Mutations in a nanobody designed against a Nocardia phage tail assembly protein

The target is a phage tail assembly protein from Nocardia.

Target sequence: MTSPAAGKFAQPAPVKDDFTYTVDGTDIVLPSLSYLKPGLVRRIRRLGDVDAMYTLLELSLTVDALAALDEMEPDAYHEFLEAWRAHSGLSLGES

Starting nanobody, numbered sequentially along the chain: EVQLVESGGGVVQPGGSLRLSCAASGFPLDEWANYWYRQAAGIERELIASITLIGETTYVDSVKGRFTISRDNSENTMYLQMNSLRAEDTGLYYCAAKWVGSSGLQLYWGQGTLVTVSS

Predicted structure:
Amino acid sequence: MTSPAAGKFAQPAPVKDDFTYTVDGTDIVLPSLSYLKPGLVRRIRRLGDVDAMYTLLELSLTVDALAALDEMEPDAYHEFLEAWRAHSGLSLGES
Amino acid sequence: EVQLVESGGGVVQPGGSLRLSCAASGFPLDEWANYWYRQAAGIERELIASITLIGETTYVDSVKGRFTISRDNSENTMYLQMNSLRAEDTGLYYCAAKWVGSSGLQLYWGQGTLVTVSS
Repeated sequence: MTSPAAGKFAQPAPVKDDFTYTVDGTDIVLPSLSYLKPGLVRRIRRLGDVDAMYTLLELSLTVDALAALDEMEPDAYHEFLEAWRAHSGLSLGES
Repeated sequence: EVQLVESGGGVVQPGGSLRLSCAASGFPLDEWANYWYRQAAGIERELIASITLIGETTYVDSVKGRFTISRDNSENTMYLQMNSLRAEDTGLYYCAAKWVGSSGLQLYWGQGTLVTVSS
């Protein structure tokens, strides 16, 4: 549910619901990054940022969704990652 | 120690049903990406069903509509409900899981349970 209109410069609040995104007709569903179970967070924090991201993708995405992701153009891929982070209430460049 | 133990295999007539179980120990089920594979004689294992960390499911076309993957976190067990079984479903069925261990993401396998569909 979207909140009432906020100021133009307000930071978005983290969304608890799963993040959804569509790539060439394939639906991608991922967990909100700020709503992961603490045990999982502790395990993935031992990895580098890139490895942690790919680990979450591997655990969260179907085979079809991973295949669709693998075919994305780089600009579209970065837009997807930014949308996921924004949904999760994280600033760009944070892990 | 991580263990996956399959059960529920057996002999069934075409059109029949079986429910396979995959009991997990050593890891909580809700931190897994889980899979069912099958292997017919003389061919490579085939991924047939998957369930992701967040509960999204996928099936290969040959089982879609007949098989259902699910899991029960309170029992730390994953299931494969197989309905409308056909002779071509005969094979050794394996559960597998991707889990974040001390060395990162790892794939763990069960021992397999045999399903035979015959007249």

All structures and outcomes here are computed predictions, not laboratory measurements.

1. The first round tests G104->Y in the binder's CDR3, where glycine only grazes target L47. With this mutation applied, binding is predicted to be reduced, and the starting nanobody remains the working design. The variant cannot be placed reliably on the target; perhaps the loop needs glycine's flexibility or lacks room for a ring.

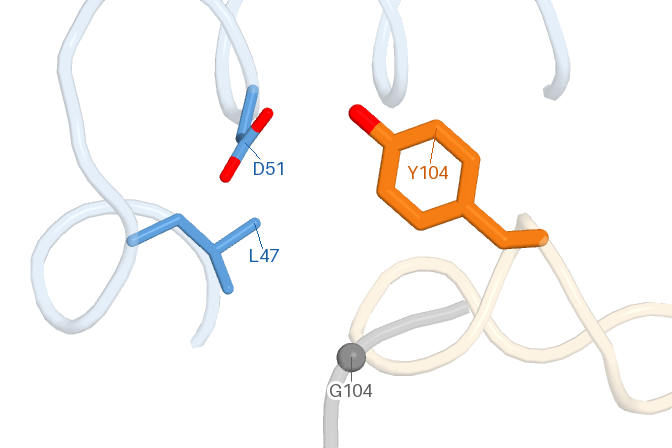
G104->Y overlaid on the earlier pose near target L47 and D51, with the old side chain gray, the new one orange and target residues blue. The close-ups each come from a single predicted structure, whose polar contacts are dashed; the description keeps to bonds found in a majority of the models.

2. In T58->A/V100->L, the original CDR2 threonine lies against target T62, and the CDR3 valine against target R43 and I44. This binder is predicted to bind more strongly than the working design and replaces it. A58 still meets target T62, L100 reaches target L47, and binder W32 takes over from W99 against target R43. Leucine's longer nonpolar reach may help, although the two mutations are not tested separately.

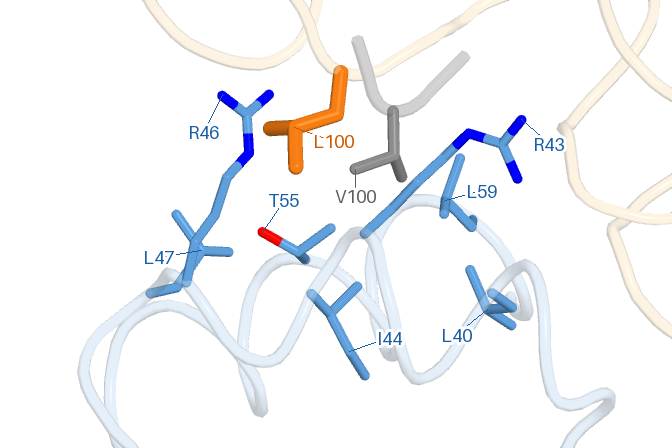
V100->L among target R43, I44, L47 and T55.

3. L100->W replaces the binder leucine resting on target L47. The mutation greatly impairs modelled binding and is dropped. No dependable complex emerges, but the indole is plausibly too bulky for the space that leucine occupies.

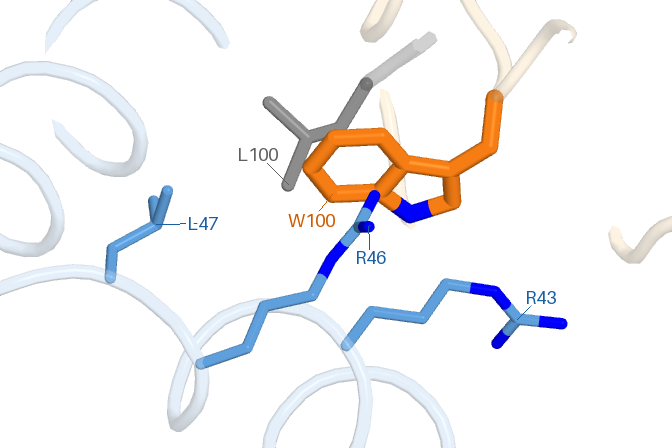
L100->W superimposed on the earlier pose beside target R43, R46 and L47.

4. T52->N alters a CDR2 threonine that hydrogen bonds to the backbone of target S60 and fits against S60, L61 and T62. The computed outcome is a steep decline in binding, so threonine stays. The variant's placement is uncertain. Asparagine is also polar, but its longer, flat amide probably cannot reproduce the fit of a branched threonine.

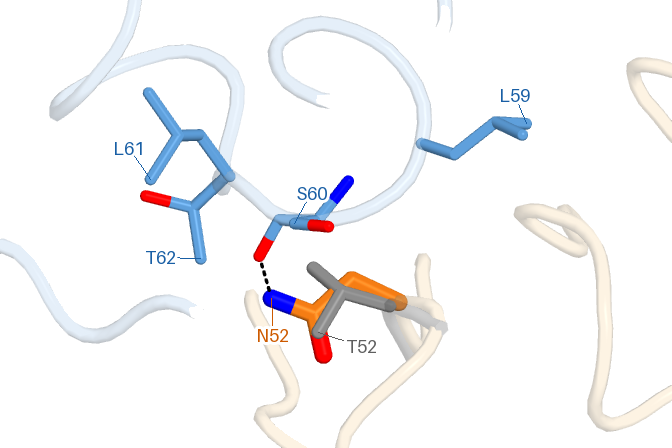
T52->N beside target residues L59 to T62.

5. E31->V/L100->E moves an acidic group from CDR1 to CDR3. Binder E31 touches target K37, G39 and L40, hydrogen bonds to the L40 backbone and forms a salt bridge with R43, while binder L100 covers target L47. With both applied, expected binding is sharply reduced, and neither is kept. No reliable structure results. Losing the polar network could be responsible, as could putting a charge against a nonpolar surface.

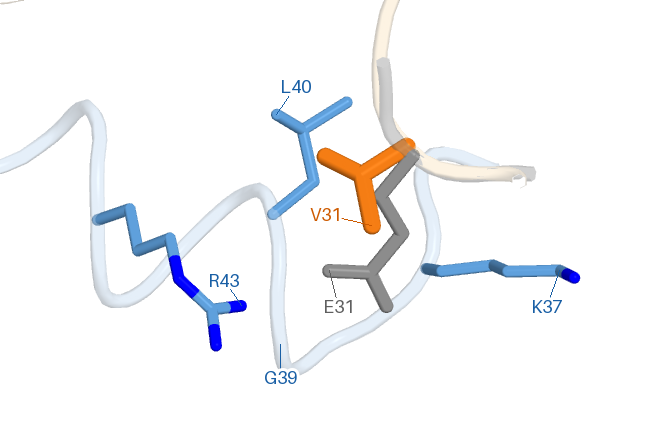
E31->V on the earlier pose, with target K37, G39, L40 and R43.

6. L53->F/T57->S changes two CDR2 residues. L53 nestles against target L40 and L59 and shares a backbone hydrogen bond with L59, whereas T57 merely brushes target T62. The variant is predicted to bind far more weakly than the working design and is set aside. Its contacts are unresolved; crowding by phenylalanine seems likely, though serine may contribute.

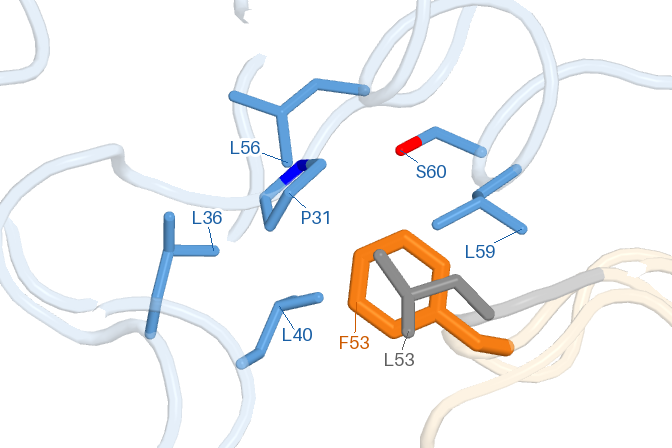
L53->F among target P31, L36, L40, L56 and L59.

7. I54->T/A58->Y replaces a CDR2 isoleucine lying along target V29, L30 and P31, and the alanine beside target T62. The pair improves predicted binding and enters the working design. T54 keeps those neighbours and adds target D18, while Y58 extends across target T62, V63 and D64. Binder W99 and L100 gain contact with target R43, although E31 loses its salt bridge there and binder L105 leaves target L59. The broader surface covered by tyrosine may outweigh these losses.

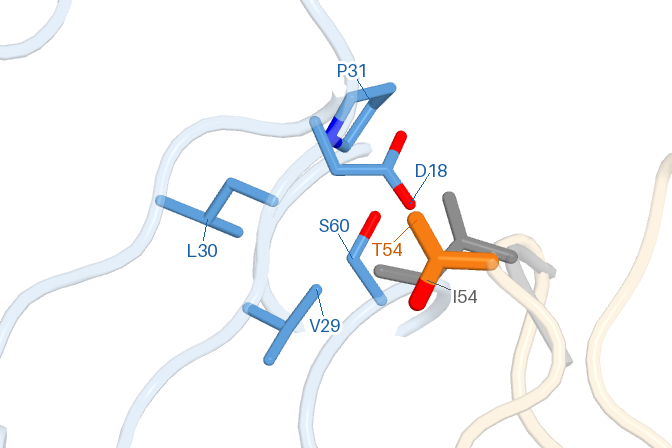
I54->T with target D18, V29, L30 and P31.

8. A33->L/T54->I enlarges a CDR1 alanine touching target L59 and reverts the threonine that meets target D18 and V29 to P31. The modelled outcome is a decline in binding, and the working design stands. L33 still touches target L59, but I54 loses target D18 and binder E31 loses target K37. Binder L100 and L105 gain target T55 and L59, respectively. These mixed changes offer no clear explanation.

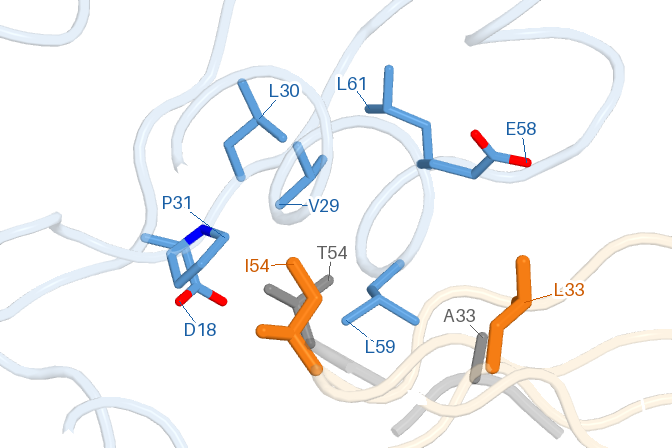
A33->L/T54->I with target D18, V29, P31, E58 and L59.

9. T54->K/Y58->L exchanges the same threonine, along with the tyrosine spanning target T62 to D64. With these mutations, binding is predicted to be greatly reduced, and both are discarded. The complex cannot be modelled with confidence. Lysine may be too long for its site despite the nearby target D18, and leucine may cover less than the ring does.

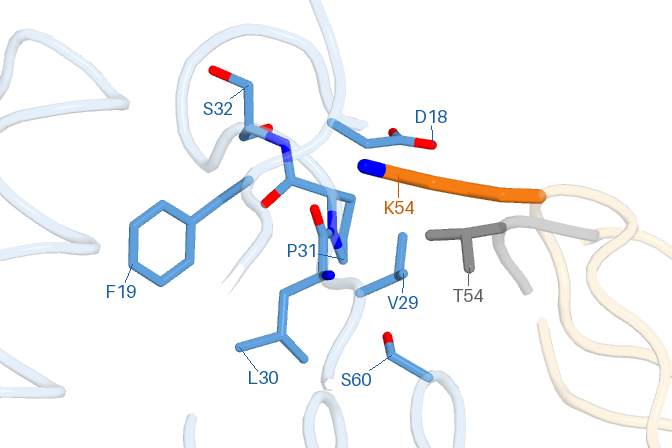
T54->K overlaid on the earlier pose near target D18, V29, L30 and P31.

10. T54->I alone replaces the threonine next to target D18 and V29 to P31. This binder is expected to bind about as strongly as the working design, which keeps T54. Contact with target D18 disappears, while binder E31 regains its salt bridge to target R43, and binder L47 and L105 meet target V63 and L59, respectively. The near tie suggests that Y58 drives the gain in round 7 and L33 the loss in round 8.

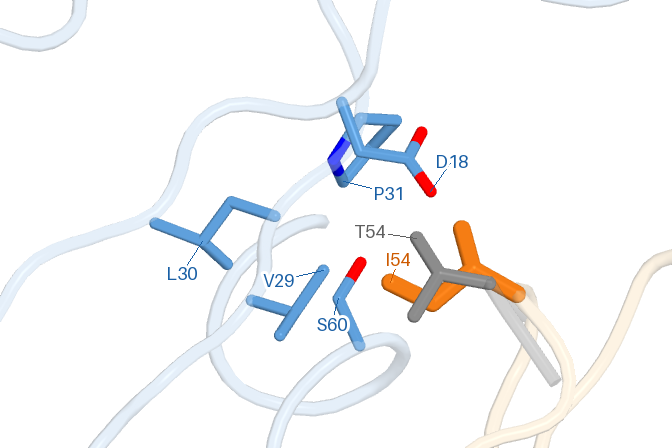
T54->I beside target D18, V29, L30 and P31.

11. E31->R/L100->I reverses a binder charge next to target K37 and reshapes the leucine lying on target R43, I44 and L47. The combination severely impairs computed binding and is not retained. There is no trustworthy pose to inspect. Arginine may be repelled by target K37 and R43, and isoleucine's branch near the backbone may fit poorly.

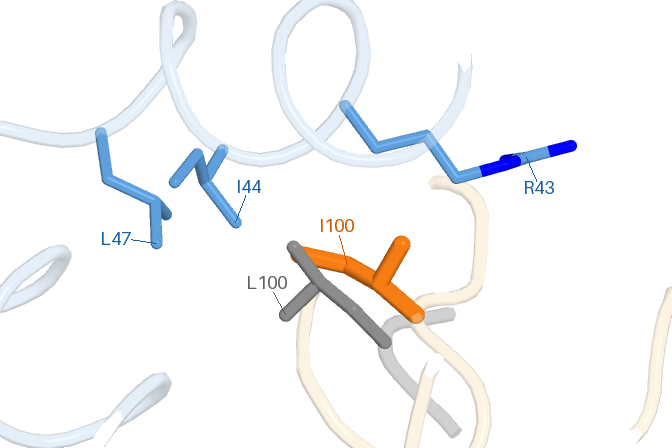
L100->I on the earlier pose, with target R43, I44 and L47.

12. W32->S removes a large CDR1 ring that contacts target R43 and L59. The predicted outcome is an improvement in binding, and the variant becomes the working design. S32 only skims target L59, but binder E31 recovers its salt bridge to target R43, and binder L100 gains a backbone hydrogen bond to that arginine and a contact with target T55. The tryptophan may have been obstructing better interactions for its neighbours.

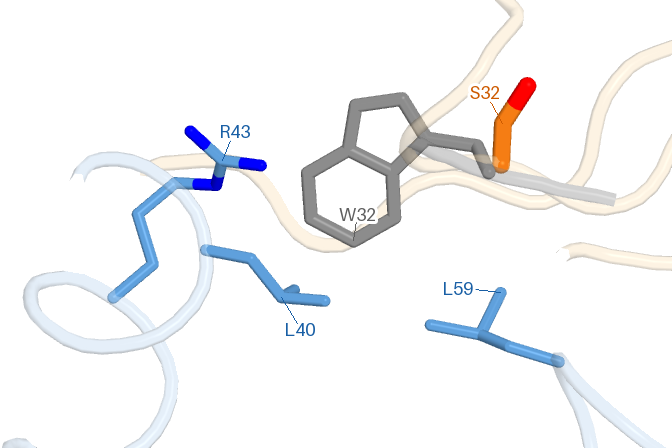
W32->S near target L40, R43 and L59.

13. T52->N is tested in this new background, where threonine still hydrogen bonds to target S60 and touches S60 to T62. With it applied, modelled binding is much reduced, so T52 remains. Asparagine keeps the bond and the contact with target S60 but loses L61 and T62. Binder T54 also leaves target D18 and L30, and W99 leaves target R43, although binder L47 gains target V63. The hydrogen bond alone thus appears insufficient without threonine's shape.

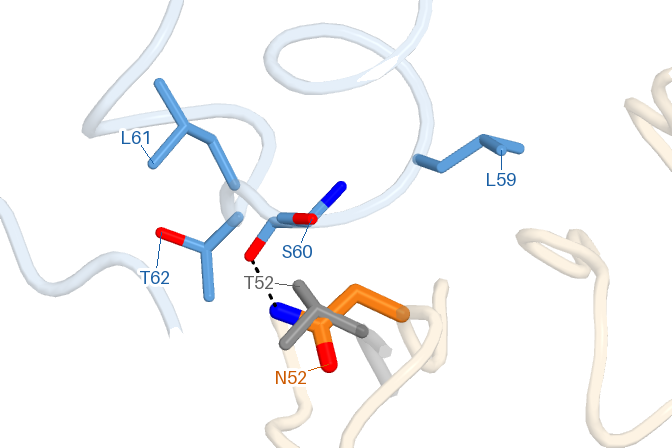
T52->N alongside target L59, S60, L61 and T62.

14. D30->E/S102->K lengthens a CDR1 acid that forms a salt bridge with target K37 and replaces a CDR3 serine with no persistent target contact. Predicted binding is about as strong as that of the working design, which is unchanged. E30 preserves the bridge and K102 finds no stable partner, while binder E31 loses its own bridge to target K37. Either acid seems adequate at position 30.

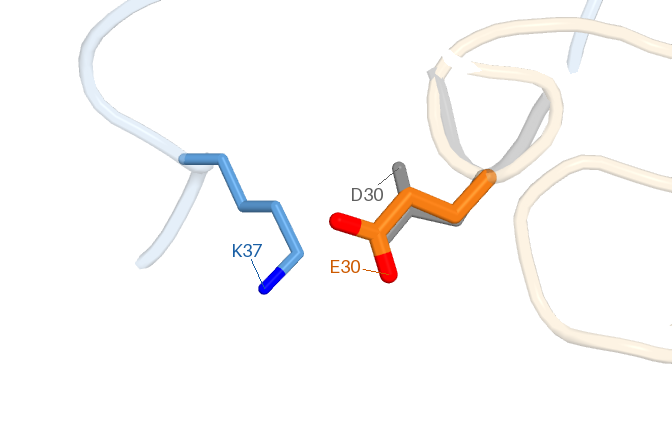
D30->E next to target K37.

15. L53->E/L105->D substitutes acids for two binder leucines, the first against target L40 and L59, the second against target T55, E58 and L59. This strongly impairs expected binding, and both leucines stay. No convincing complex is obtained. Burying charges around target L59 is probably costly, and D105 may also be repelled by target E58.

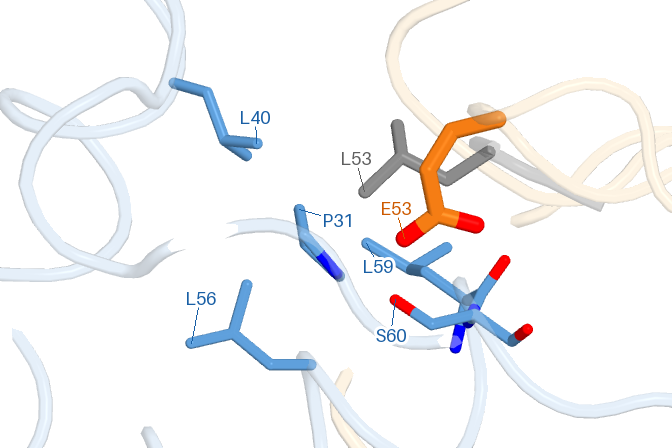
L53->E superimposed on the earlier pose among target P31, L40, L56 and L59.

16. S102->P places proline at a CDR3 position that makes no lasting contact with the target. The computed outcome is essentially no change in binding, and serine is retained. Proline likewise stays free of the target, suggesting that this part of the loop tolerates its restricted backbone.

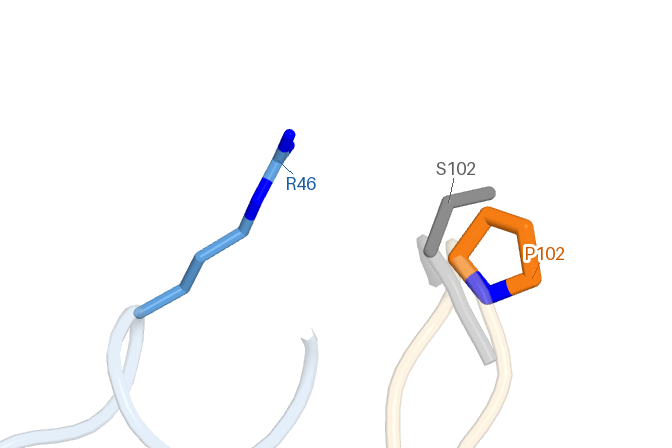
S102->P near target R46.

17. E31->F/S32->L makes two CDR1 positions hydrophobic. E31 forms salt bridges with target K37 and R43 and a hydrogen bond to the L40 backbone, while S32 lightly touches target L59. With both applied, predicted binding is greatly reduced, and the working design stands. Neither new residue holds a contact, the binder shifts, and its L100 loses the hydrogen bond to target R43 and its contacts with I44 and T55. Loss of the acidic anchor, renewed bulk at position 32, or both may be responsible.

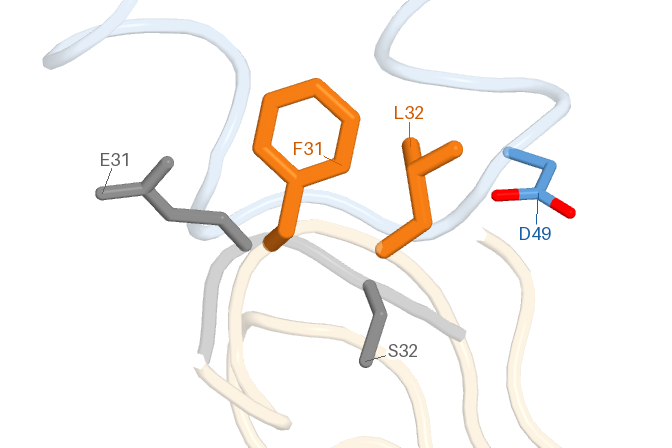
E31->F/S32->L with target D49, the old binder overlaid on the new pose.

The best design overall comes from round 12. It carries W32->S/I54->T/T58->Y/V100->L, has a confidently modelled interface, and ranks far above the starting nanobody in predicted binding.

Final sequence: EVQLVESGGGVVQPGGSLRLSCAASGFPLDESANYWYRQAAGIERELIASITLTGETYYVDSVKGRFTISRDNSENTMYLQMNSLRAEDTGLYYCAAKWLGSSGLQLYWGQGTLVTVSS

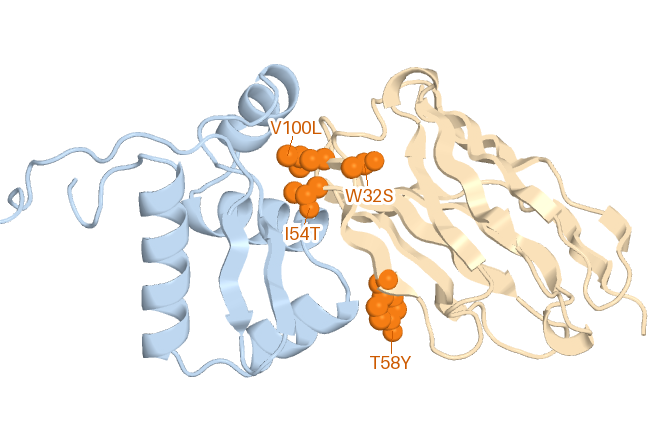
The final complex, with the target pale blue, the binder pale orange and the side chains that differ from the start as orange spheres.

The predictions favor a binder that surrounds target L59 with modestly sized nonpolar side chains: alanine at 33 and leucines at 53 and 105. Another leucine, at 100, covers target R43, I44, L47 and T55. In CDR2, they favor threonine at 52, which combines a hydrogen bond with a close fit along target S60 to T62, and tyrosine at 58 across target T62 to D64. Position 54 accepts threonine or isoleucine.

Around these contacts, the favored binder presents acids at 30 and 31 to the basic patch of target K37 and R43, with a small residue at 32. Binder K98 pairs with target E58, while binder W99 and E56 touch target R43 and V29, although none of these three is varied. Position 102 appears permissive.

The predictions disfavor asparagine at 52, tryptophan at 32 or 100, tyrosine at 104 and probably leucine at 33. On the less direct evidence of paired mutations, they also argue against removing the acid at 31, enlarging L53, or placing charges at 53, 54, 100 or 105.